# Tuning a minibinder for a universal stress protein

The starting design, a 76-residue minibinder, lays its third strand alongside a strand of the target, a putative universal stress protein from Mycobacteriales. All structures and binding outcomes here are computed predictions, not assay measurements.

Target: MNYIVLVNDRPEGDAALTWALTTVNALGHTASATVHVVAAGGADAPGSPNYVAPQRTDDLAARLRASGVTHEIHSGIDDPASIIVRLAEHHNADMVVIGIRHRSAAMKMLLGSYTQRILLDTPCPVVAVKAPAN

Starting design: HRTTYVFSVFREGGKVIVIASEKGPKLKVLLIAVVNTAEQAKNIVDMFKELYSKAEPVEFILKVSDDEELQRVLYN

Predicted structure:
């Protein structure tokens, strides 16, 4: 089984990874699943506040090792949507998990960025998780 | 206290949309799934129920749009 998770240095990225790892464990798939983490917003995005790509990668690795799931981390990504679609196709992925911020609640609002490309172009189910308020 | 989760399932833009919300004074959206088939939508609902039924007591409310295939798959 293959899960793909989009992670950045913002709370919605953490929510997505937490949800994915919790889901894999709760379904009893920890030993059989592979979690592919796409780390978005690396150092090559100067308009982005995301400075944590290298140390964030180390933190992600430690968290993934602690979960006991087989994993791969894909960092240095300029176009997360293209990479996620490619990984989903290549691995015949079972699910893509992404994080979203709370915004005006319309499906149209989810389609305003590379998130739109992921939601529309990914050949497998996409779950968009809202960061918990509490 | 009982936690109530509401699922809304409908078609939009050639996709099937599942919105899982926590019921309160206003619905609080927890996640949105975008899938291709009614069966995938049912799988998402069933998975959410499994993940969130560990918080006792819990209630799940399922609201499926007026779509014959969605209703057949989700209510069965």
């Amino acid at each position: 089984m293959n899960y793909i998770v989009l992670v950045n240095d913002r709370p919605e990225g953490d929510a997505a990874l937490t949800w994915a790892l919790t889901t894999v464990n709760a379904l009893g798939h920890t030993a059989s699943a592979t979690v592919h983490v796409v780390a978005a917003g690396g150092a090559d995005a100067p308009g982005s506040p995301n400075y944590v790509a290298p140390q964030r990668t180390d933190d992600l690795a430690a968290r993934l090792r602690a979960s006991g799931v087989t994993h791969e981390i894909h960092s240095g990504i300029d176009d997360p949507a293209s990479i996620i679609v490619r990984l989903a196709e290549h691995h015949n992925a079972d699910m893509v998990v992404i994080g979203i911020r709370h915004r005006s609640a319309a499906m149209k609002m989810l389609l305003g960025s590379y998130t739109q490309r992921i939601l529309l172009d990914t050949p497998c189910p996409v779950v968009a998780v809202k960061a918990p308020a509490n | 206290h009982r936690t109530t989760y509401v699922f809304s399932v409908f078609r939009e833009g050639g996709k099937v949309i599942v919105i899982a919300s926590e019921k309160g004074p206003k619905l609080k959206v927890l996640l949105i799934a975008v899938v291709n088939t009614a069966e995938q939508a049912k799988n998402i609902v069933d998975m959410f129920k499994e993940l969130y039924s560990k918080a006792e007591p819990v209630e799940f409310i399922l609201k499926v749009s007026d779509d014959e295939e969605l209703q057949r798959v989700l209510y069965n």

Binder Leu30, Ile32 and Val34 form backbone hydrogen bonds with target Lys130, Ala128 and Val126. Binder Leu31 rests against target Trp19 and Val127, while helix 1 covers target Trp19, Thr23 and Leu27. From strand 2, binder Lys15 hydrogen-bonds to target Leu120's backbone.

Each mutant alters the binder and is compared with the incumbent, the best design so far.

## Mutant 1

How does Leu31→Trp/Ala33→Trp, in strand 3, fare?

Result: Predicted binding is greatly reduced. Both rings contact target Val127, but helix 1 loses contacts with target Trp19, Thr23 and Pro125. The added bulk may displace it.

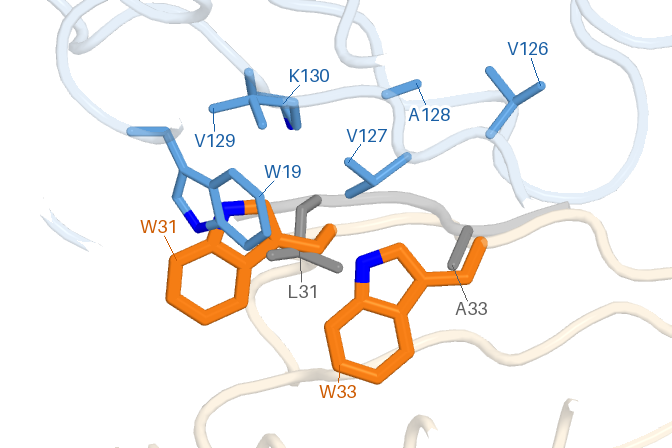
Leu31→Trp/Ala33→Trp near target Trp19 and Val127, with old side chains gray, new ones orange and target residues blue. These views use one predicted model apiece and draw its polar contacts as dashes; the text counts only contacts that most of the models share.

## Mutant 2

What follows from Glu12→Arg/Ile44→Met, in strand 1 and helix 1?

Result: Predicted binding is improved, making this the incumbent. Arg12, like glutamate, only grazes target Met107. Flexible Met44 settles against target Pro125, and binder Phe48 gains target Trp19, suggesting better hydrophobic packing.

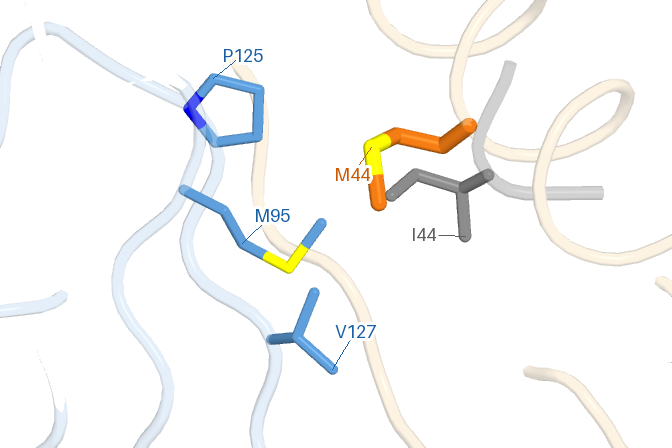
Ile44→Met with target Met95, Pro125 and Val127.

## Mutant 3

What about Ala33→Glu/Met44→Glu/Met47→Leu?

Result: The trio is predicted to be severely damaging. No reliable bound arrangement emerges, so contacts cannot be compared. Positions 33 and 44 previously faced target valine and proline, where burying carboxylates would probably be costly.

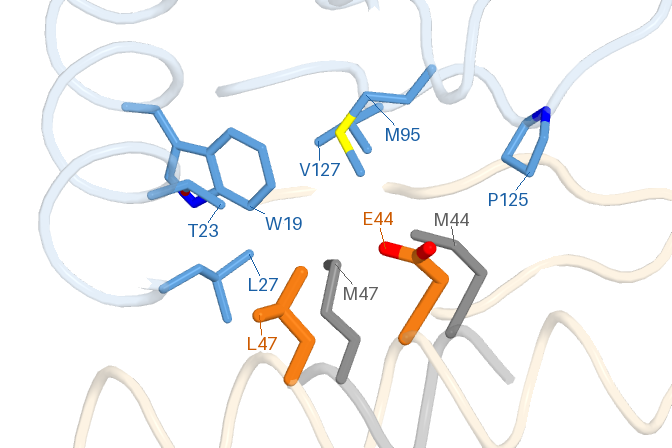
Met44→Glu/Met47→Leu with target Trp19, Leu27 and Pro125.

## Mutant 4

How does Lys15→Val/Leu51→Gln compare?

Result: Predicted binding is sharply reduced. Val15 cannot replace lysine's hydrogen bond to target Leu120. Gln51 hydrogen-bonds to target Thr23 but gives up leucine's contact with target Trp19. Either loss could matter.

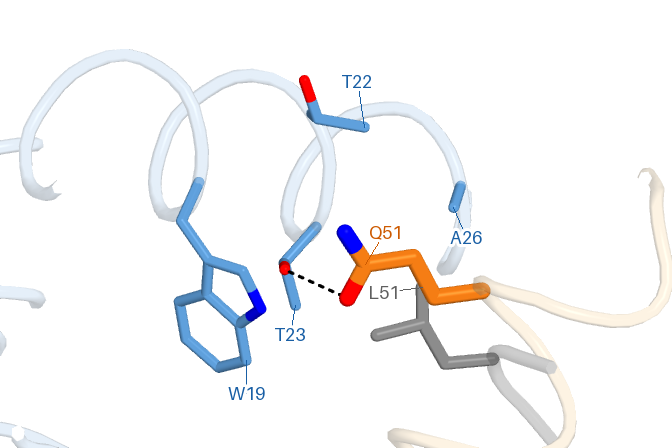
Leu51→Gln with target Trp19, Thr23 and Ala26.

## Mutant 5

What does Arg12→Ala/Leu30→Tyr do?

Result: It is predicted to be damaging. Ala12 sheds only a marginal contact, whereas Tyr30 loses the backbone bond to target Lys130 and binder Leu31 leaves target Val127. The strand pairing seems to loosen.

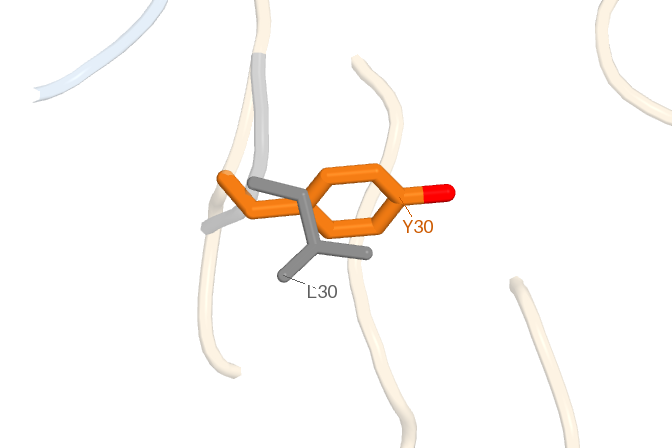
Leu30→Tyr, with no target residue close enough to draw.

## Mutant 6

And Val29→Glu/Val58→Ser, in strands 3 and 4?

Result: This pair is predicted to be advantageous and becomes the incumbent. Glu29 brushes target Arg103, Ser104 and Lys130, a basic neighbourhood that plausibly suits an acid better than valine. Position 58 has no lasting target contact either way.

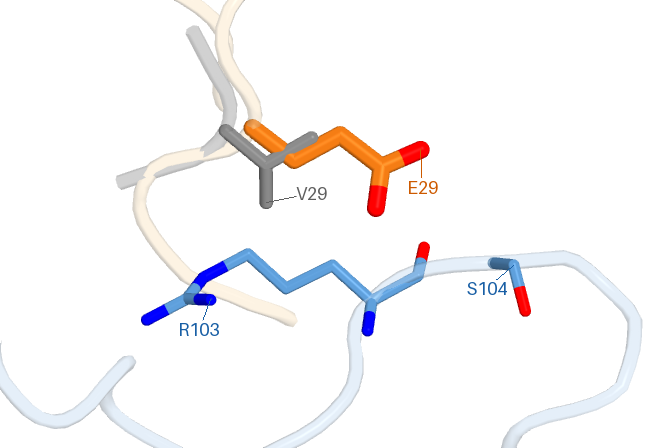
Val29→Glu with target Arg103 and Ser104.

## Mutant 7

What happens when Glu29→Val/Met44→Ile restores two starting residues?

Result: Predicted binding is reduced. Ile44 still meets target Pro125, but Val29 offers the basic patch no charge, and binder Leu51 loses target Leu27.

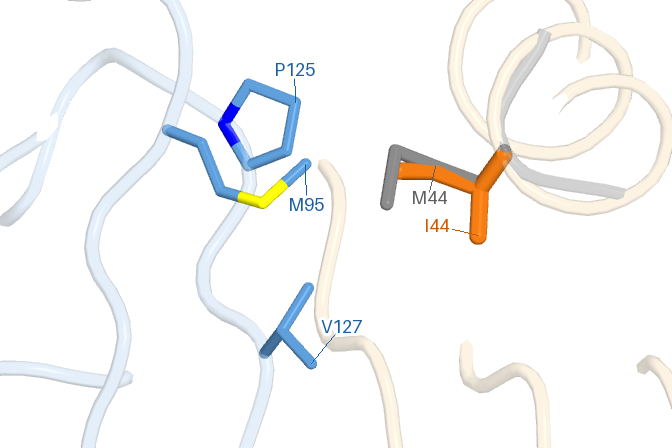
Met44→Ile with target Met95, Pro125 and Val127.

## Mutant 8

How does Glu29→Asp/Phe48→Tyr fare?

Result: Predicted binding is greatly reduced. Asp29 gains a salt bridge with target Arg103 and Tyr48 stays against target Trp19, yet binder Leu30 loses its backbone bond. The shorter acid may pull the strand askew, or the hydroxyl may suit its nonpolar surroundings poorly.

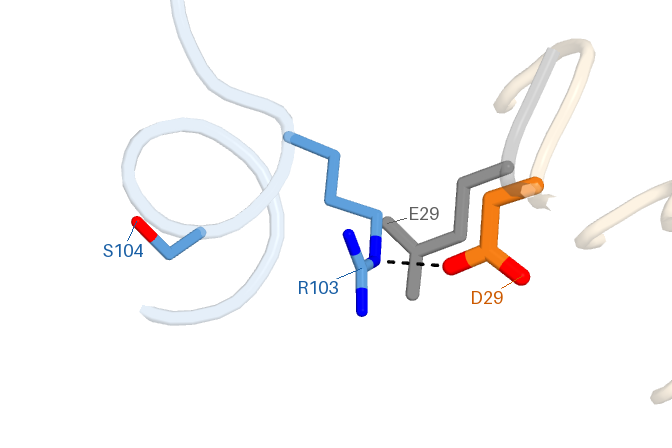
Glu29→Asp with target Arg103 and Ser104.

## Mutant 9

What comes of Arg12→Trp/Ala33→Asp?

Result: The combination is predicted to be very damaging. Trp12 reaches target Met107 and Leu120, where arginine had no stable contact. Asp33, like alanine, skims target Val126 and Val127, and its charge beside these nonpolar residues is the likelier problem.

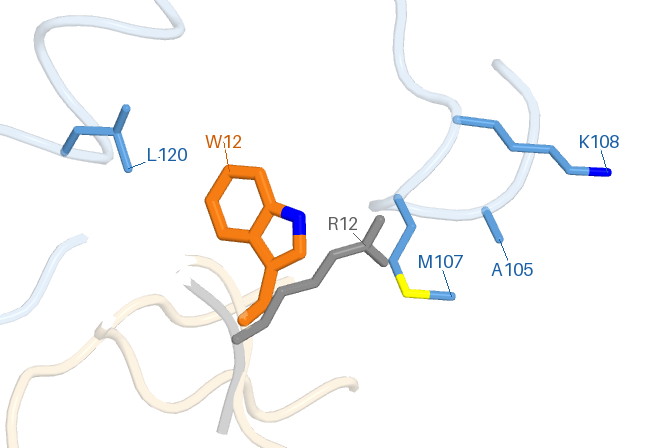
Arg12→Trp with target Met107 and Leu120.

## Mutant 10

What about Glu29→Pro/Met44→Ile?

Result: Predicted binding is reduced. Ile44 retains target Pro125, but Pro29 loses touch with the target and binder Leu31 leaves target Val127. Proline removes both a charge and a backbone NH, perhaps unsettling the strand.

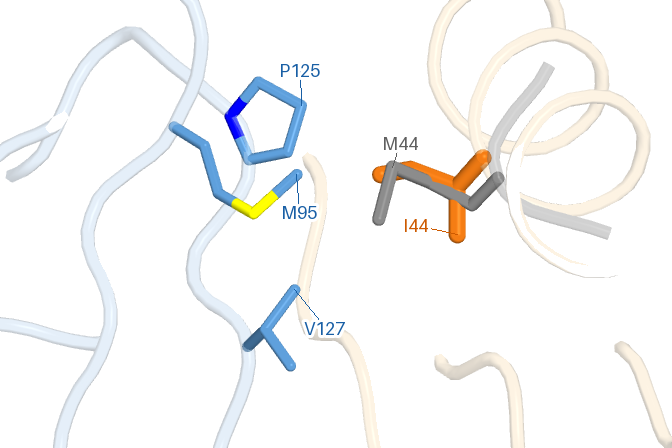
Met44→Ile beside target Met95, Pro125 and Val127.

## Mutant 11

How does Arg12→Val/Val34→Ala compare?

Result: Predicted binding is essentially unchanged, and the incumbent stays. Val12, like arginine, has no stable target contact. Ala34 preserves both the contact with target Leu119 and the backbone bond to target Val126, so a smaller side chain apparently suffices.

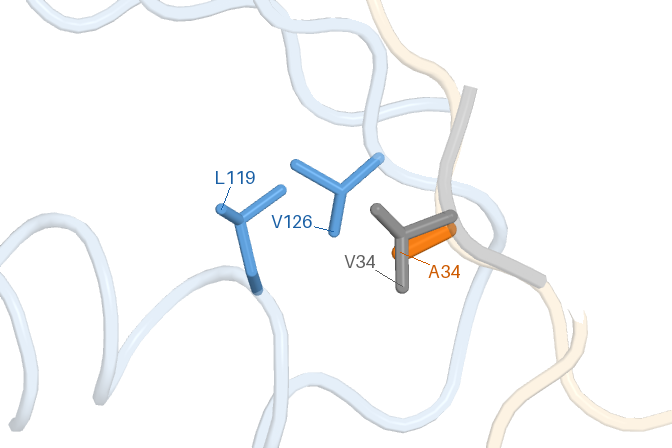
Val34→Ala with target Leu119 and Val126.

## Mutant 12

What does Lys28→Asp/Ile32→Thr do to strand 3?

Result: It is predicted to be tolerated, without displacing the incumbent. Asp28 comes just within reach of target Lys130. Thr32, β-branched like isoleucine and so suited to strands, keeps the backbone bond to target Ala128.

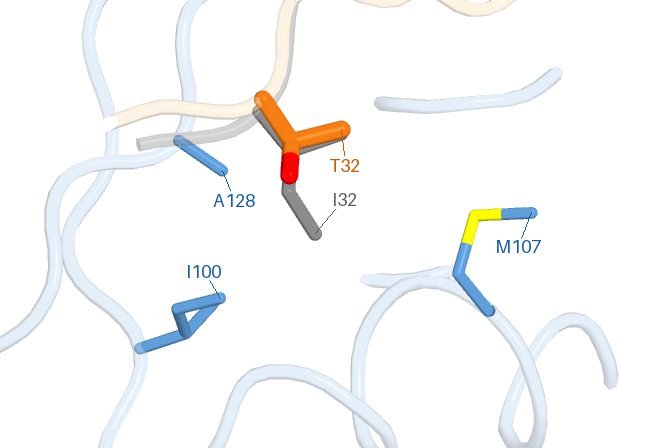
Ile32→Thr with target Ile100, Met107 and Ala128.

## Mutant 13

And Glu29→Lys/Lys54→Pro?

Result: Predicted binding is sharply reduced. Lys29 puts a positive charge near target Lys130, and binder Leu30's backbone bond disappears. Pro54 forfeits lysine's hydrogen bond to target Ala26's backbone and may distort helix 1.

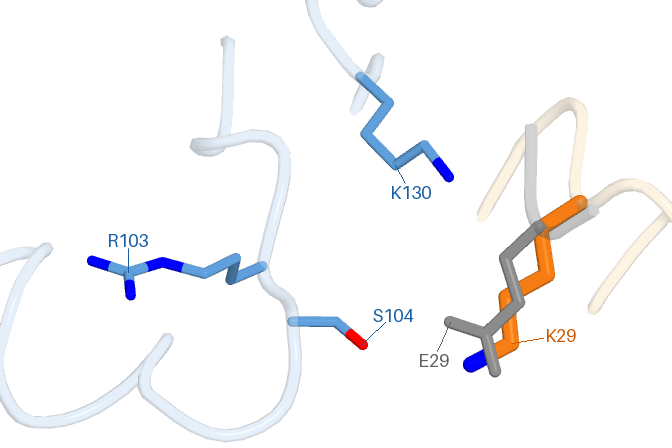
Glu29→Lys with target Arg103, Ser104 and Lys130.

## Mutant 14

What follows from Lys28→Ile/Leu31→Thr/Leu51→Ile?

Result: These mutations together are predicted to be damaging. Ile28 stays clear of the target, Thr31 loses target Val127, and Ile51 loses target Leu27. Binder Leu30's backbone bond also goes. The β-branched replacements may lack leucine's reach.

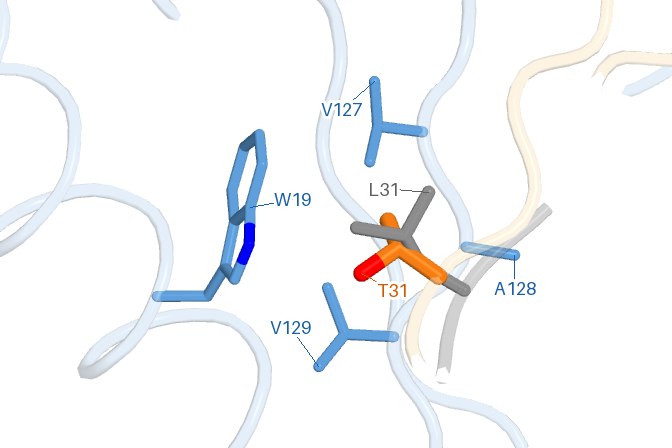
Leu31→Thr with target Trp19 and Val127.

## Mutant 15

How does Lys15→Ser/Ile32→Tyr/Leu51→Glu fare?

Result: Predicted binding is greatly reduced. Tyr32 adds hydrogen bonds to the backbone of target Arg103 and Ser104, and Glu51 adds one to target Thr23. However, Ser15 abandons target Leu120 and Glu51 leaves target Leu27. As in mutant 4, new polar contacts apparently cannot compensate.

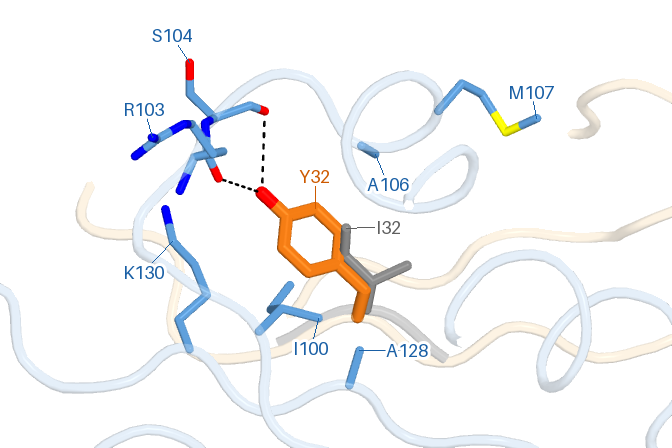
Ile32→Tyr with target Ile100, Arg103, Ser104 and Lys130.

## Mutant 16

What about Arg12→Val/Val35→Ile?

Result: Predicted binding is about unchanged, so the incumbent remains. Val12 again stays off the target, and Ile35 rests on target Pro125 as valine does. Small gains and losses elsewhere seem to cancel.

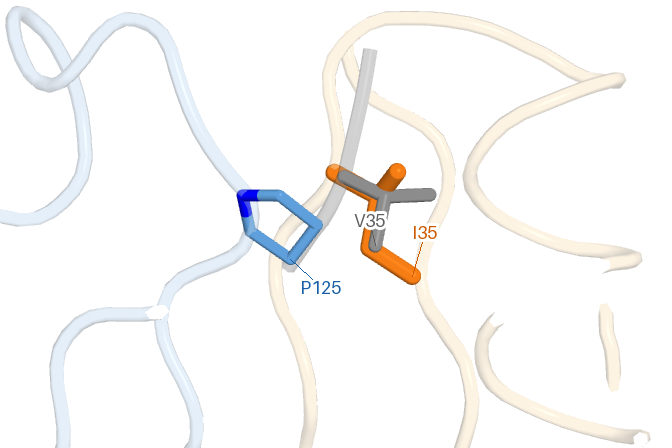
Val35→Ile with target Pro125.

## Mutant 17

What comes of Arg12→Trp/Phe48→Leu/Ala55→Leu?

Result: Predicted binding is improved, giving a new incumbent. Trp12 spreads across hydrophobic target Met107, Leu110 and Leu120, and Leu55 newly reaches target Thr22. Leu48 only skims target Trp19, which binder Leu51 now contacts. No single mutation can be credited, but Trp12's presence here strengthens the suspicion of Asp33 in mutant 9.

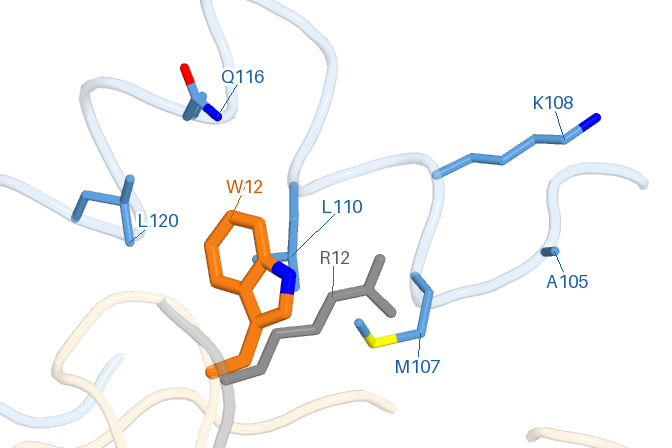
Arg12→Trp with target Met107, Leu110 and Leu120.

## Mutant 18

How does Glu29→Gln/Leu31→Phe compare?

Result: Predicted binding is reduced. In the incumbent, Glu29 forms a salt bridge with target Lys130 and a hydrogen bond to target Ala106's backbone; neutral Gln29 loses both. Phe31 adds target Val129, but binder Trp12 loses target Leu120 and binder Lys54 loses its bond to target Ala26.

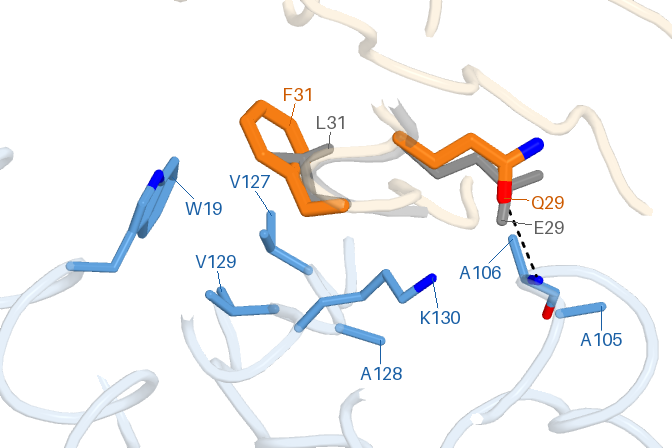
Glu29→Gln/Leu31→Phe with target Trp19, Ala106, Val129 and Lys130.

## What this target wants

The best design is mutant 17, with predicted binding greatly improved over the start and a confidently modelled interface. It carries Glu12→Trp/Val29→Glu/Ile44→Met/Phe48→Leu/Ala55→Leu/Val58→Ser.

Final design: HRTTYVFSVFRWGGKVIVIASEKGPKLKELLIAVVNTAEQAKNMVDMLKELYSKLEPSEFILKVSDDEELQRVLYN

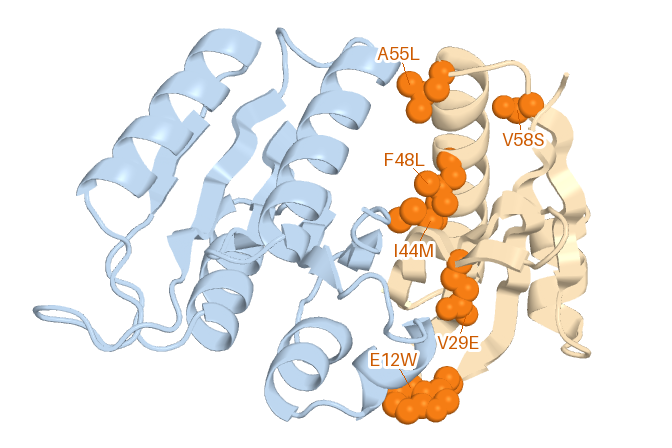
The final complex, target pale blue and binder pale orange, with side chains that differ from the start as orange spheres.

Because mutations come in groups, single-position preferences are inferences. The predictions favor intact backbone pairing through binder positions 30, 32 and 34, which accepts Thr32 or Ala34. They favor Glu29 beside target Lys130, Lys15 reaching target Leu120, and Lys54 reaching target Ala26.

Elsewhere they favor fitted hydrophobic side chains: binder Leu31 and Leu51 against target Trp19, Met44 against target Val127, valine or isoleucine at 35 against target Pro125, Leu55 against target Thr22, and Trp12 over the target's Met107 patch.

They disfavor bulk or charge at binder position 33, aromatics at 30 or 31, polar residues at 51, and proline at 29 or 54. Above all, they disfavor new contacts that come at the expense of the strand pairing.